A nanobody against a Streptomyces SRPBCC family protein

The starting design is a nanobody (VHH) of 116 residues that sits against its target, an SRPBCC family protein from Streptomyces, using all three CDR loops and part of its framework. The structures and outcomes described here come from computation, not from measurement.

Target sequence: MWETTKTAETTAAPQAVWSRYEDPTTWPSWNPELVAVDRQGPFATGTTGTVTNEGQPAMPFTLVSVDEGKGFTMETQPGGGLIAQSICSLTPLDNGGTLISHTMRLDGPPADQVGAAQGPAFAASLDKGVKELAELATR

Starting nanobody: EVQLVESGGGLVQAGGSLGLSCSASGLTFSSKVNGWYRQAPGKQREFVARIHPDGFIRYADTVKGRFTISRDNAKNTVYLQMNSLKPEDTAVYYCSSVEKGRGYYWGQGTLVTVSS

Predicted starting complex, target first:
């Protein structure tokens, strides 16, 4: 198992950040390589769909957990037994803003090797994305 | 049948400018993510620019500030304006369109050659 977590603080309230998670059309603006999301149902536990990254075929996903206003987990299986999770959570701050936490987790037989090889790039992209969301949520 | 057709490729000197266009049949661009990719000989196809239905735009770092993507929904056409061209911009340029749930449609490509 391999994982990385990046955080950012925003002055936006938790519900303002949450509304961007609920609307898949906003996801490309804070996910640098994401081209399209096709969610086949409500933003709720068990919903499936596809994601399309730059130059790649569409890949199925499942929302394995949605805790409204607090966080969600999206899971994909890119192949070779790899299980990838995007784990997003929101923590209210005393000033009325939000601490945003995004975790990428890899599991399954190839996870340690993929994490060793591509982990720094995944971490840099995750850091850029969480900081973009923190800024965009104030608008 | 979906067809994407690029035009505007050609030979241009370094420092020059060139405009590409892409027309579609069998597909409406306004609801799609439309983009440009390029492939130099012996290299992998790489992302250049894309425009989303809501007008959000992203560029590859190597072209940011020099290239401009735009879309004319009435003409069902996507454009790539390339300024300050460099020899390393030499490639076949491919128009793309992404329909969520289906993935990519690709054009046949148009060659851009930038001479020093």
């Amino acid at each position: 198992m391999w994982e990385t977590t990046k955080t950012a603080e925003t002055t936006a309230a938790p519900q303002a950040v949450w509304s961007r998670y609920e609307d898949p059309t906003t996801w490309p603006s804070w996910n640098p390589e994401l081209v399209a999301v096709d969610r086949q149902g409500p933003f709720a536990t068990g919903t499936t769909g596809t994601v399309t990254n730059e130059g790649q075929p569409a890949m199925p996903f499942t929302l394995v957990s949605v805790d409204e206003g607090k966080g969600f987990t999206m899971e994909t299986q890119p192949g070779g037994g790899l299980i990838a999770q995007s784990i997003c959570s929101l923590t209210p701050l005393d000033n009325g803003g939000t601490l945003i936490s995004h975790t990428m987790r890899l599991d399954g037989p190839p996870a340690d090797q993929v994490g060793a090889a591509q982990g720094p790039a995944f971490a840099a992209s995750l850091d850029k994305g969480v900081k973009e969301l923190a800024e965009l949520a104030t608008r | 049948e979906v067809q994407l057709v690029e035009s505007g490729g050609g030979l241009v000197q370094a420092g020059g400018s060139l405009g590409l266009s892409c027309s579609a049949s069998g597909l409406t661009f306004s609801s799609k993510v439309n983009g440009w990719y390029r492939q130099a000989p012996g290299k992998q196809r790489e992302f250049v620019a894309r425009i989303h239905p809501d007008g959000f735009i992203r560029y590859a770092d190597t072209v940011k500030g020099r290239f401009t993507i735009s879309r004319d929904n009435a003409k069902n056409t996507v454009y790539l304006q390339m300024n300050s061209l460099k020899p390393e911009d030499t490639a076949v340029y491919y128009c793309s369109s992404v329909e969520k749930g289906r993935g990519y449609y690709w054009g046949q490509g148009t060659l851009v050659t930038v001479s020093s």

Numbering is sequential along each chain, not by an antibody scheme. In CDR2, R50 and R58 hydrogen-bond to the target's backbone and pair with its glutamates, while H52 and F56 lie near target P28. Nanobody V33 and V98 meet target V35 on a strand. Framework residues Y37 and F47, with Y104 of CDR3, hold the target loop containing E54 and G55, and nanobody K100 reaches target V37 and D38. Each variant is made from, and compared with, the best design so far, called the parent.

The first variant carries F56→W in CDR2, where the phenylalanine rests against target P28 and S29. The modelled interaction gets weaker, and the parent stays. Tryptophan keeps the contact with S29 but not P28, and nanobody R58 loses its salt bridge to target E132. The larger ring probably fits this helical patch less well and disturbs its neighbor.

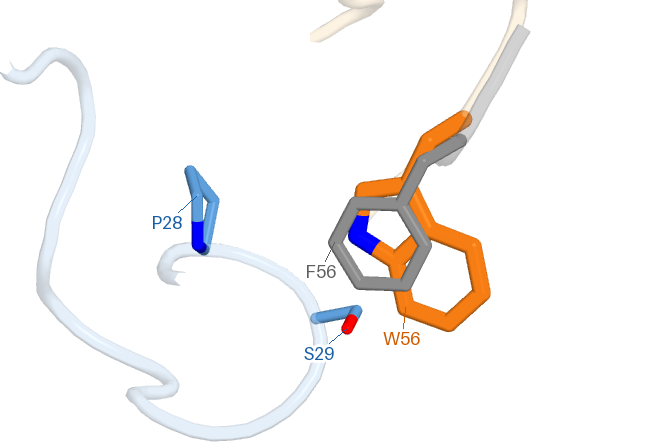
F56→W beside target P28 and S29, with the old side chain in gray, the new one in orange and target residues in blue. Only one of the repeated predictions is pictured each time, with dashes for its possible hydrogen bonds; the text counts only contacts that most of the models share.

In R58→Y, the original arginine lies against target P32, hydrogen-bonds to its backbone and forms a salt bridge with target E132, close to the like charge of target K128. Predicted affinity is far lower, and the variant is dropped. The model finds no reliable placement for it. Tyrosine is neutral and more rigid, so it presumably cannot serve both the backbone and the glutamate.

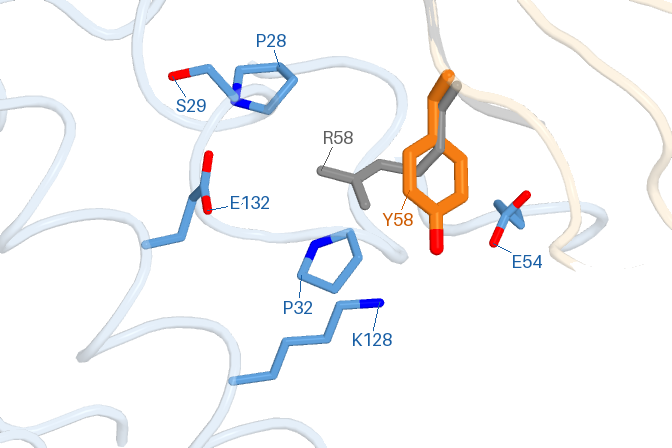
R58→Y with target P28, S29, P32, E54, K128 and E132.

The replacement K32→N changes a CDR1 lysine that has no lasting contact with the target. The calculation favors it, and this variant becomes the parent. The asparagine makes no lasting contact either, but nanobody R58 gains a hydrogen bond to the backbone of target P28. The benefit may be indirect, through loop shape or the removal of a charge, though the contacts do not establish a cause.

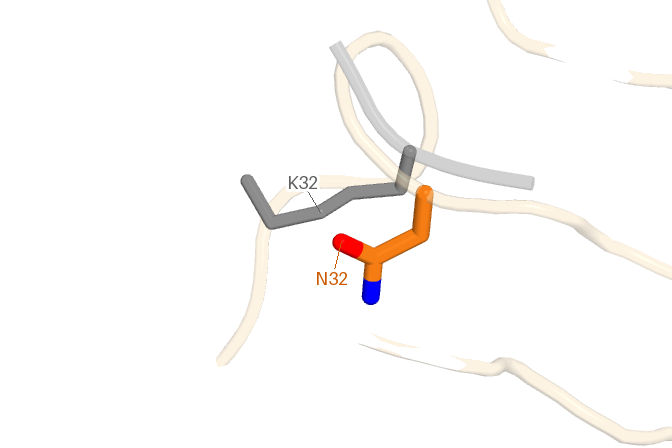
K32→N, with no target residue near enough to be drawn.

The variant R50→S alters a CDR2 arginine that hydrogen-bonds to the backbone of target P32 and L34, lies against target V35 and E54, and forms a salt bridge with that glutamate. It is predicted to destabilize the complex greatly and is not kept. No dependable pose emerges. Serine can donate a hydrogen bond, but it is uncharged and probably too short to reach these partners.

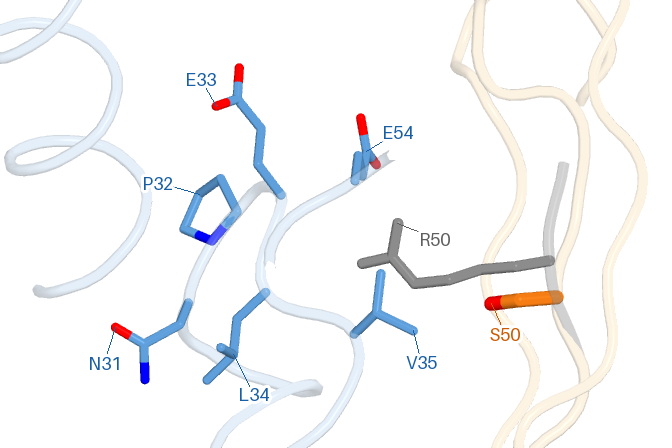
R50→S with target N31 through V35 and E54.

With R50→Y, an aromatic side chain takes the place of the same arginine between the target's P32 loop and E54. The modelled interaction gets much weaker, so arginine stays. The variant's position on the target is uncertain. Tyrosine offers bulk and a hydroxyl group, which apparently do not substitute for a charged group that donates hydrogen bonds in several directions.

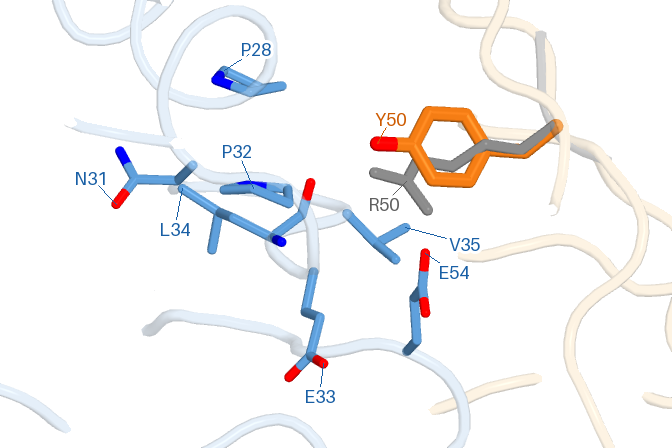
R50→Y laid onto the parent's pose, with target P28, N31 through V35 and E54.

In CDR3, G101→Y adds a side chain where glycine only grazes target D38, T50 and A58. Predicted affinity is about the same, and the parent is retained. The tyrosine lies against target D38 and hydrogen-bonds to it, while nanobody V98 loses its contact with target T52. The gain and the loss may cancel, a reminder that a new hydrogen bond need not be a net benefit.

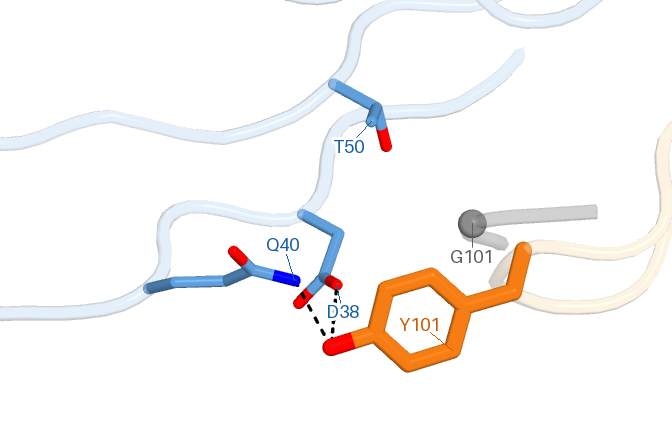
G101→Y with target D38, Q40 and T50.

The replacement H52→M concerns a CDR2 histidine that, in the current parent, touches target P28 and V35 and hydrogen-bonds to the V35 backbone. It is strongly disfavored by the calculation and is set aside. Methionine retains only the P28 contact. Elsewhere, nanobody Y37 and R50 lose their packing against target G55 and E54, respectively, and nanobody R58 loses its hydrogen bond to target P32. A new salt bridge from nanobody K100 to target D38 does not compensate. The compact polar ring likely helps seat the whole interface in a way a flexible thioether cannot.

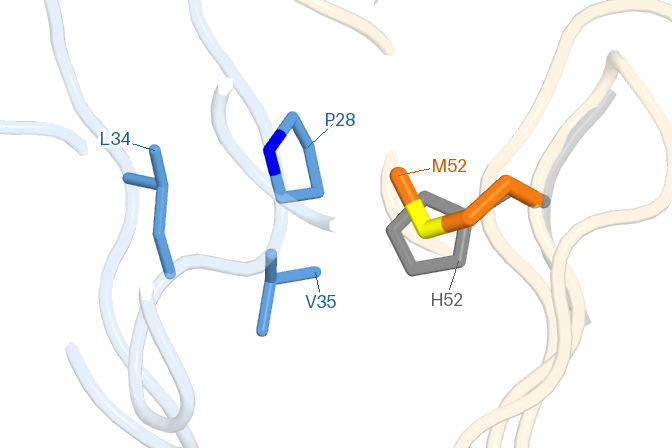
H52→M with target P28, L34 and V35.

In Y104→R, the original CDR3 tyrosine spreads over target T52, E54, G55 and Q56 and hydrogen-bonds to the G55 backbone. Predicted affinity falls sharply, leaving the parent in place. The variant cannot be positioned with confidence. Although arginine might in principle pair with target E54, this loop seems better suited to a broad aromatic ring.

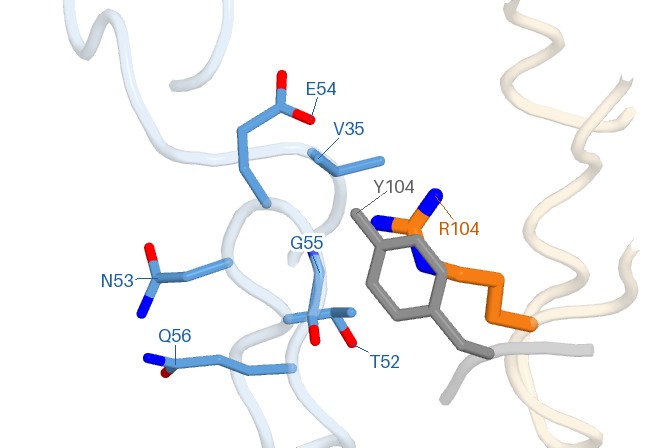
Y104→R with target V35 and T52 through Q56.

The variant K100→W changes the CDR3 lysine that leans on target D38. The modelled interaction becomes far weaker, and the replacement is discarded. There is no trustworthy pose from which to read new contacts. One plausible reason is that a bulky, rigid indole is hard to accommodate beside this strand and its aspartate.

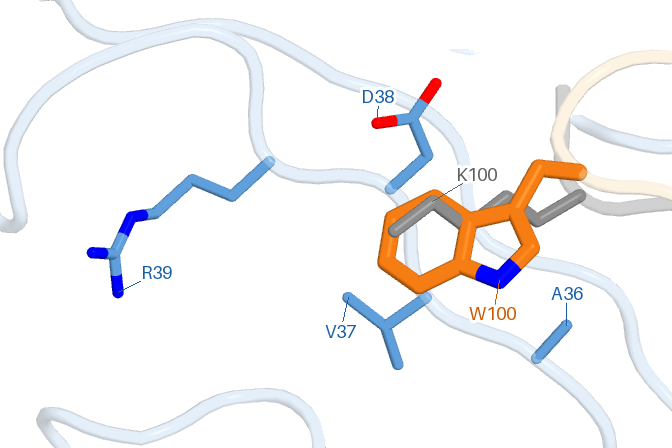
K100→W with target A36, V37, D38 and R39.

The replacement R50→V returns to the arginine that links the backbone of target P32 and L34 with target V35 and E54. The calculation disfavors it heavily, and the parent stands. No clear binding arrangement is found. Valine might suit the hydrophobic V35 nearby, but it is short and offers neither side-chain hydrogen bonds nor charge, which probably matter more here.

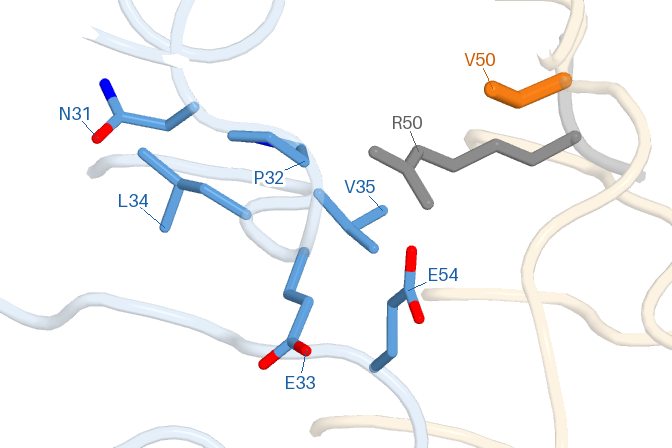
R50→V with target N31 through V35 and E54.

In R58→N, the arginine being replaced now hydrogen-bonds to the backbone of target P28, S29 and P32, besides touching P32 and pairing with target E132. A large destabilization of the complex is predicted, so the variant is dropped. Its pose is unresolved. Asparagine is polar but short and neutral; taken with the tyrosine result, this suggests that the site needs reach and positive charge along with hydrogen bonding.

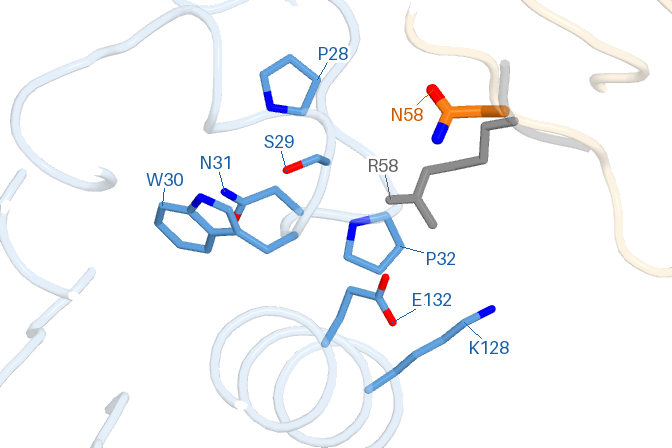
R58→N with target P28 through P32, K128 and E132.

The variant G103→F places a ring at a CDR3 glycine that only brushes target T52 and A58. The modelled interaction is essentially unchanged in strength, and glycine is kept. The phenylalanine finds no consistent partner, but contacts shift around it. The backbone of nanobody G101 hydrogen-bonds to target T52, and nanobody R102 and W106 meet target A58 and G55, respectively. Meanwhile, nanobody V98 leaves target T52 and nanobody K100 leaves target D38. The loop appears to exchange one set of contacts for another of similar worth.

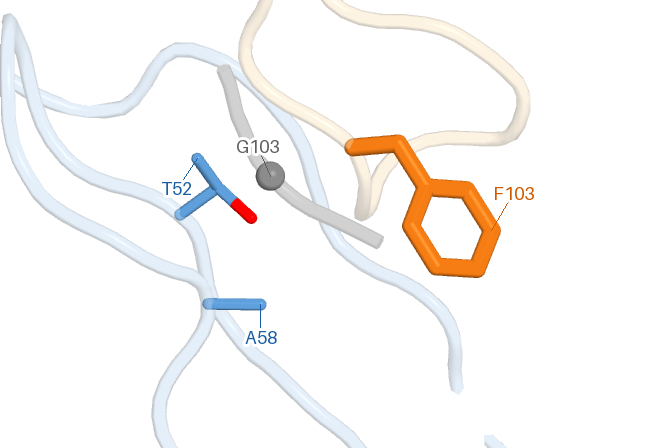
G103→F with target T52 and A58.

With V98→I, a methylene group is added to the CDR3 valine that sits against target V35 and T52. Predicted affinity is much lower, and the parent is unchanged. The model gives no convincing placement. The valine probably occupies a tight space, where even a chemically conservative enlargement can hold the surfaces apart.

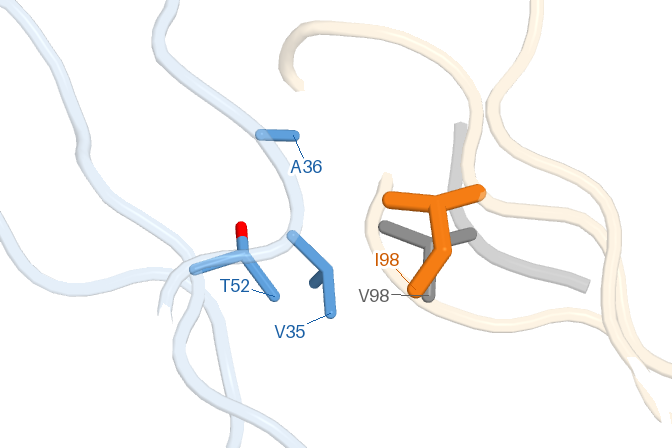
V98→I with target V35, A36 and T52.

The replacement R50→K puts lysine in place of the arginine that pairs with target E54 and bonds to the backbone of target P32 and L34. It is predicted to destabilize the complex severely and is not carried forward. No reliable pose results, although the charge is preserved. Together with serine, tyrosine and valine, lysine points to a need for the flat guanidinium group itself, which can engage backbone carbonyls and a carboxylate at once.

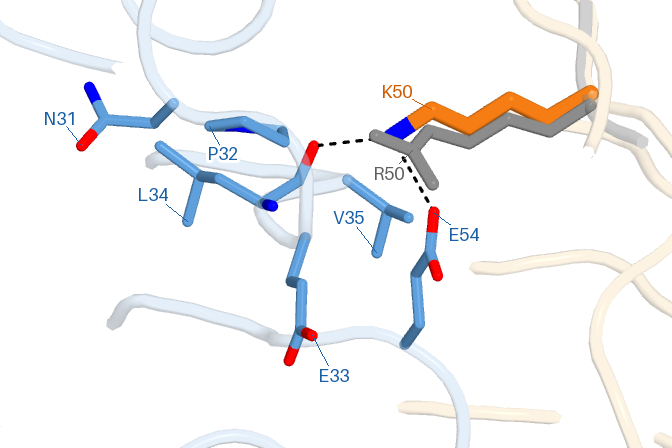
R50→K with target N31 through V35 and E54.

In CDR1, V33→L changes a valine that rests on target V35. The modelled interaction gets far weaker, so valine stays. How this variant would sit is uncertain. Leucine is longer and branches farther from the backbone, and, as at nanobody position 98, there seems to be little spare room around target V35.

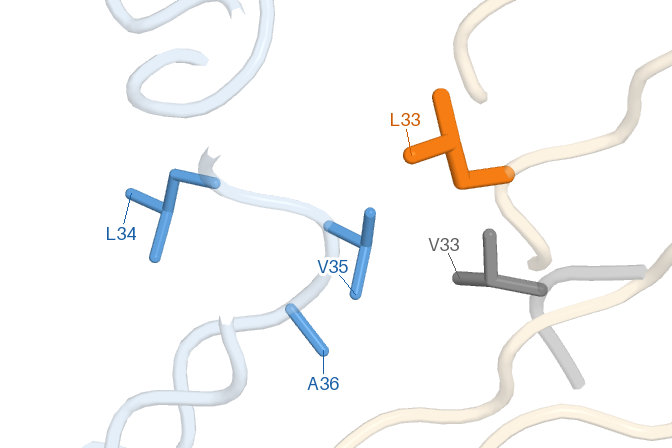
V33→L with target L34, V35 and A36.

The variant R102→I alters a CDR3 arginine that makes only glancing contact with target A58. Predicted affinity is higher, and the variant becomes the parent. Isoleucine touches A58 just as lightly, so the contacts do not explain the gain. A β-branched residue may restrain the loop, or losing the charge may help, but both ideas are conjecture.

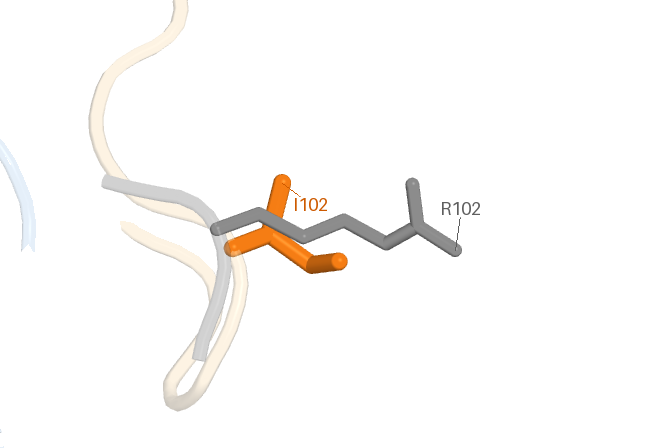
R102→I, with no target residue near enough to be drawn.

In K100→A, the lysine lying against target D38 is cut back to a methyl group. The calculation shows no clear preference, and the parent keeps its lysine. Alanine only skims target A36, V37 and D38. The lysine's contact and charge thus seem to contribute little, and the tryptophan result more likely reflects added bulk than the loss of lysine.

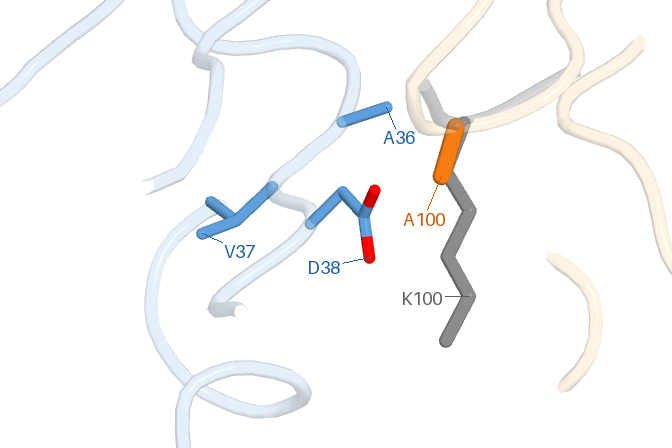
K100→A with target A36, V37 and D38.

The best design overall carries K32→N/R102→I. Its modelled interaction is far stronger than that of the starting design, and its interface is predicted with confidence.

Final nanobody: EVQLVESGGGLVQAGGSLGLSCSASGLTFSSNVNGWYRQAPGKQREFVARIHPDGFIRYADTVKGRFTISRDNAKNTVYLQMNSLKPEDTAVYYCSSVEKGIGYYWGQGTLVTVSS

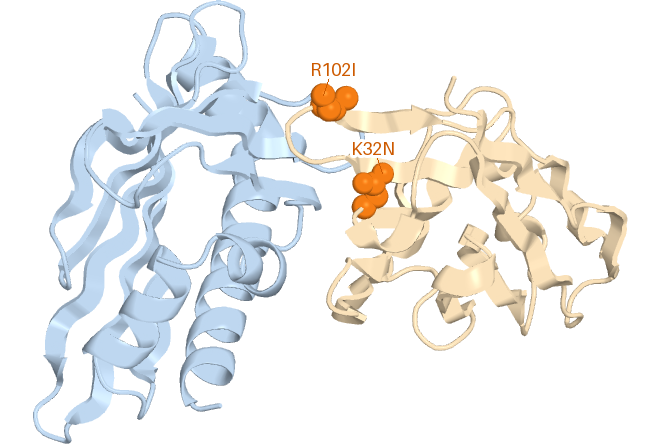
The final complex, with the target in pale blue, the nanobody in pale orange and the side chains that differ from the start as orange spheres.

Against this target, the predictions favor a polar anchor in CDR2. It consists of arginine at 50 for target E54 and the backbone of P32 and L34, arginine at 58 for target E132 and the backbone of P28, S29 and P32, and histidine at 52 beside target P28 and V35. They also favor compact valines at nanobody positions 33 and 98 against target V35, phenylalanine over tryptophan at 56, and tyrosine at 104 across the target's G55 loop. Framework Y37 and F47 contact that loop too, though neither is varied.

The changes to avoid, by the same predictions, are replacing either anchoring arginine, even with lysine at 50, giving up the ring at 52 or 104, enlarging the valines, and placing a bulky ring at 100. Aromatic residues at nanobody positions 101 and 103 are tolerated without benefit. The computed gains come from outside the main contacts, where asparagine at 32 and isoleucine at 102 replace positively charged residues that have little or no contact with the target.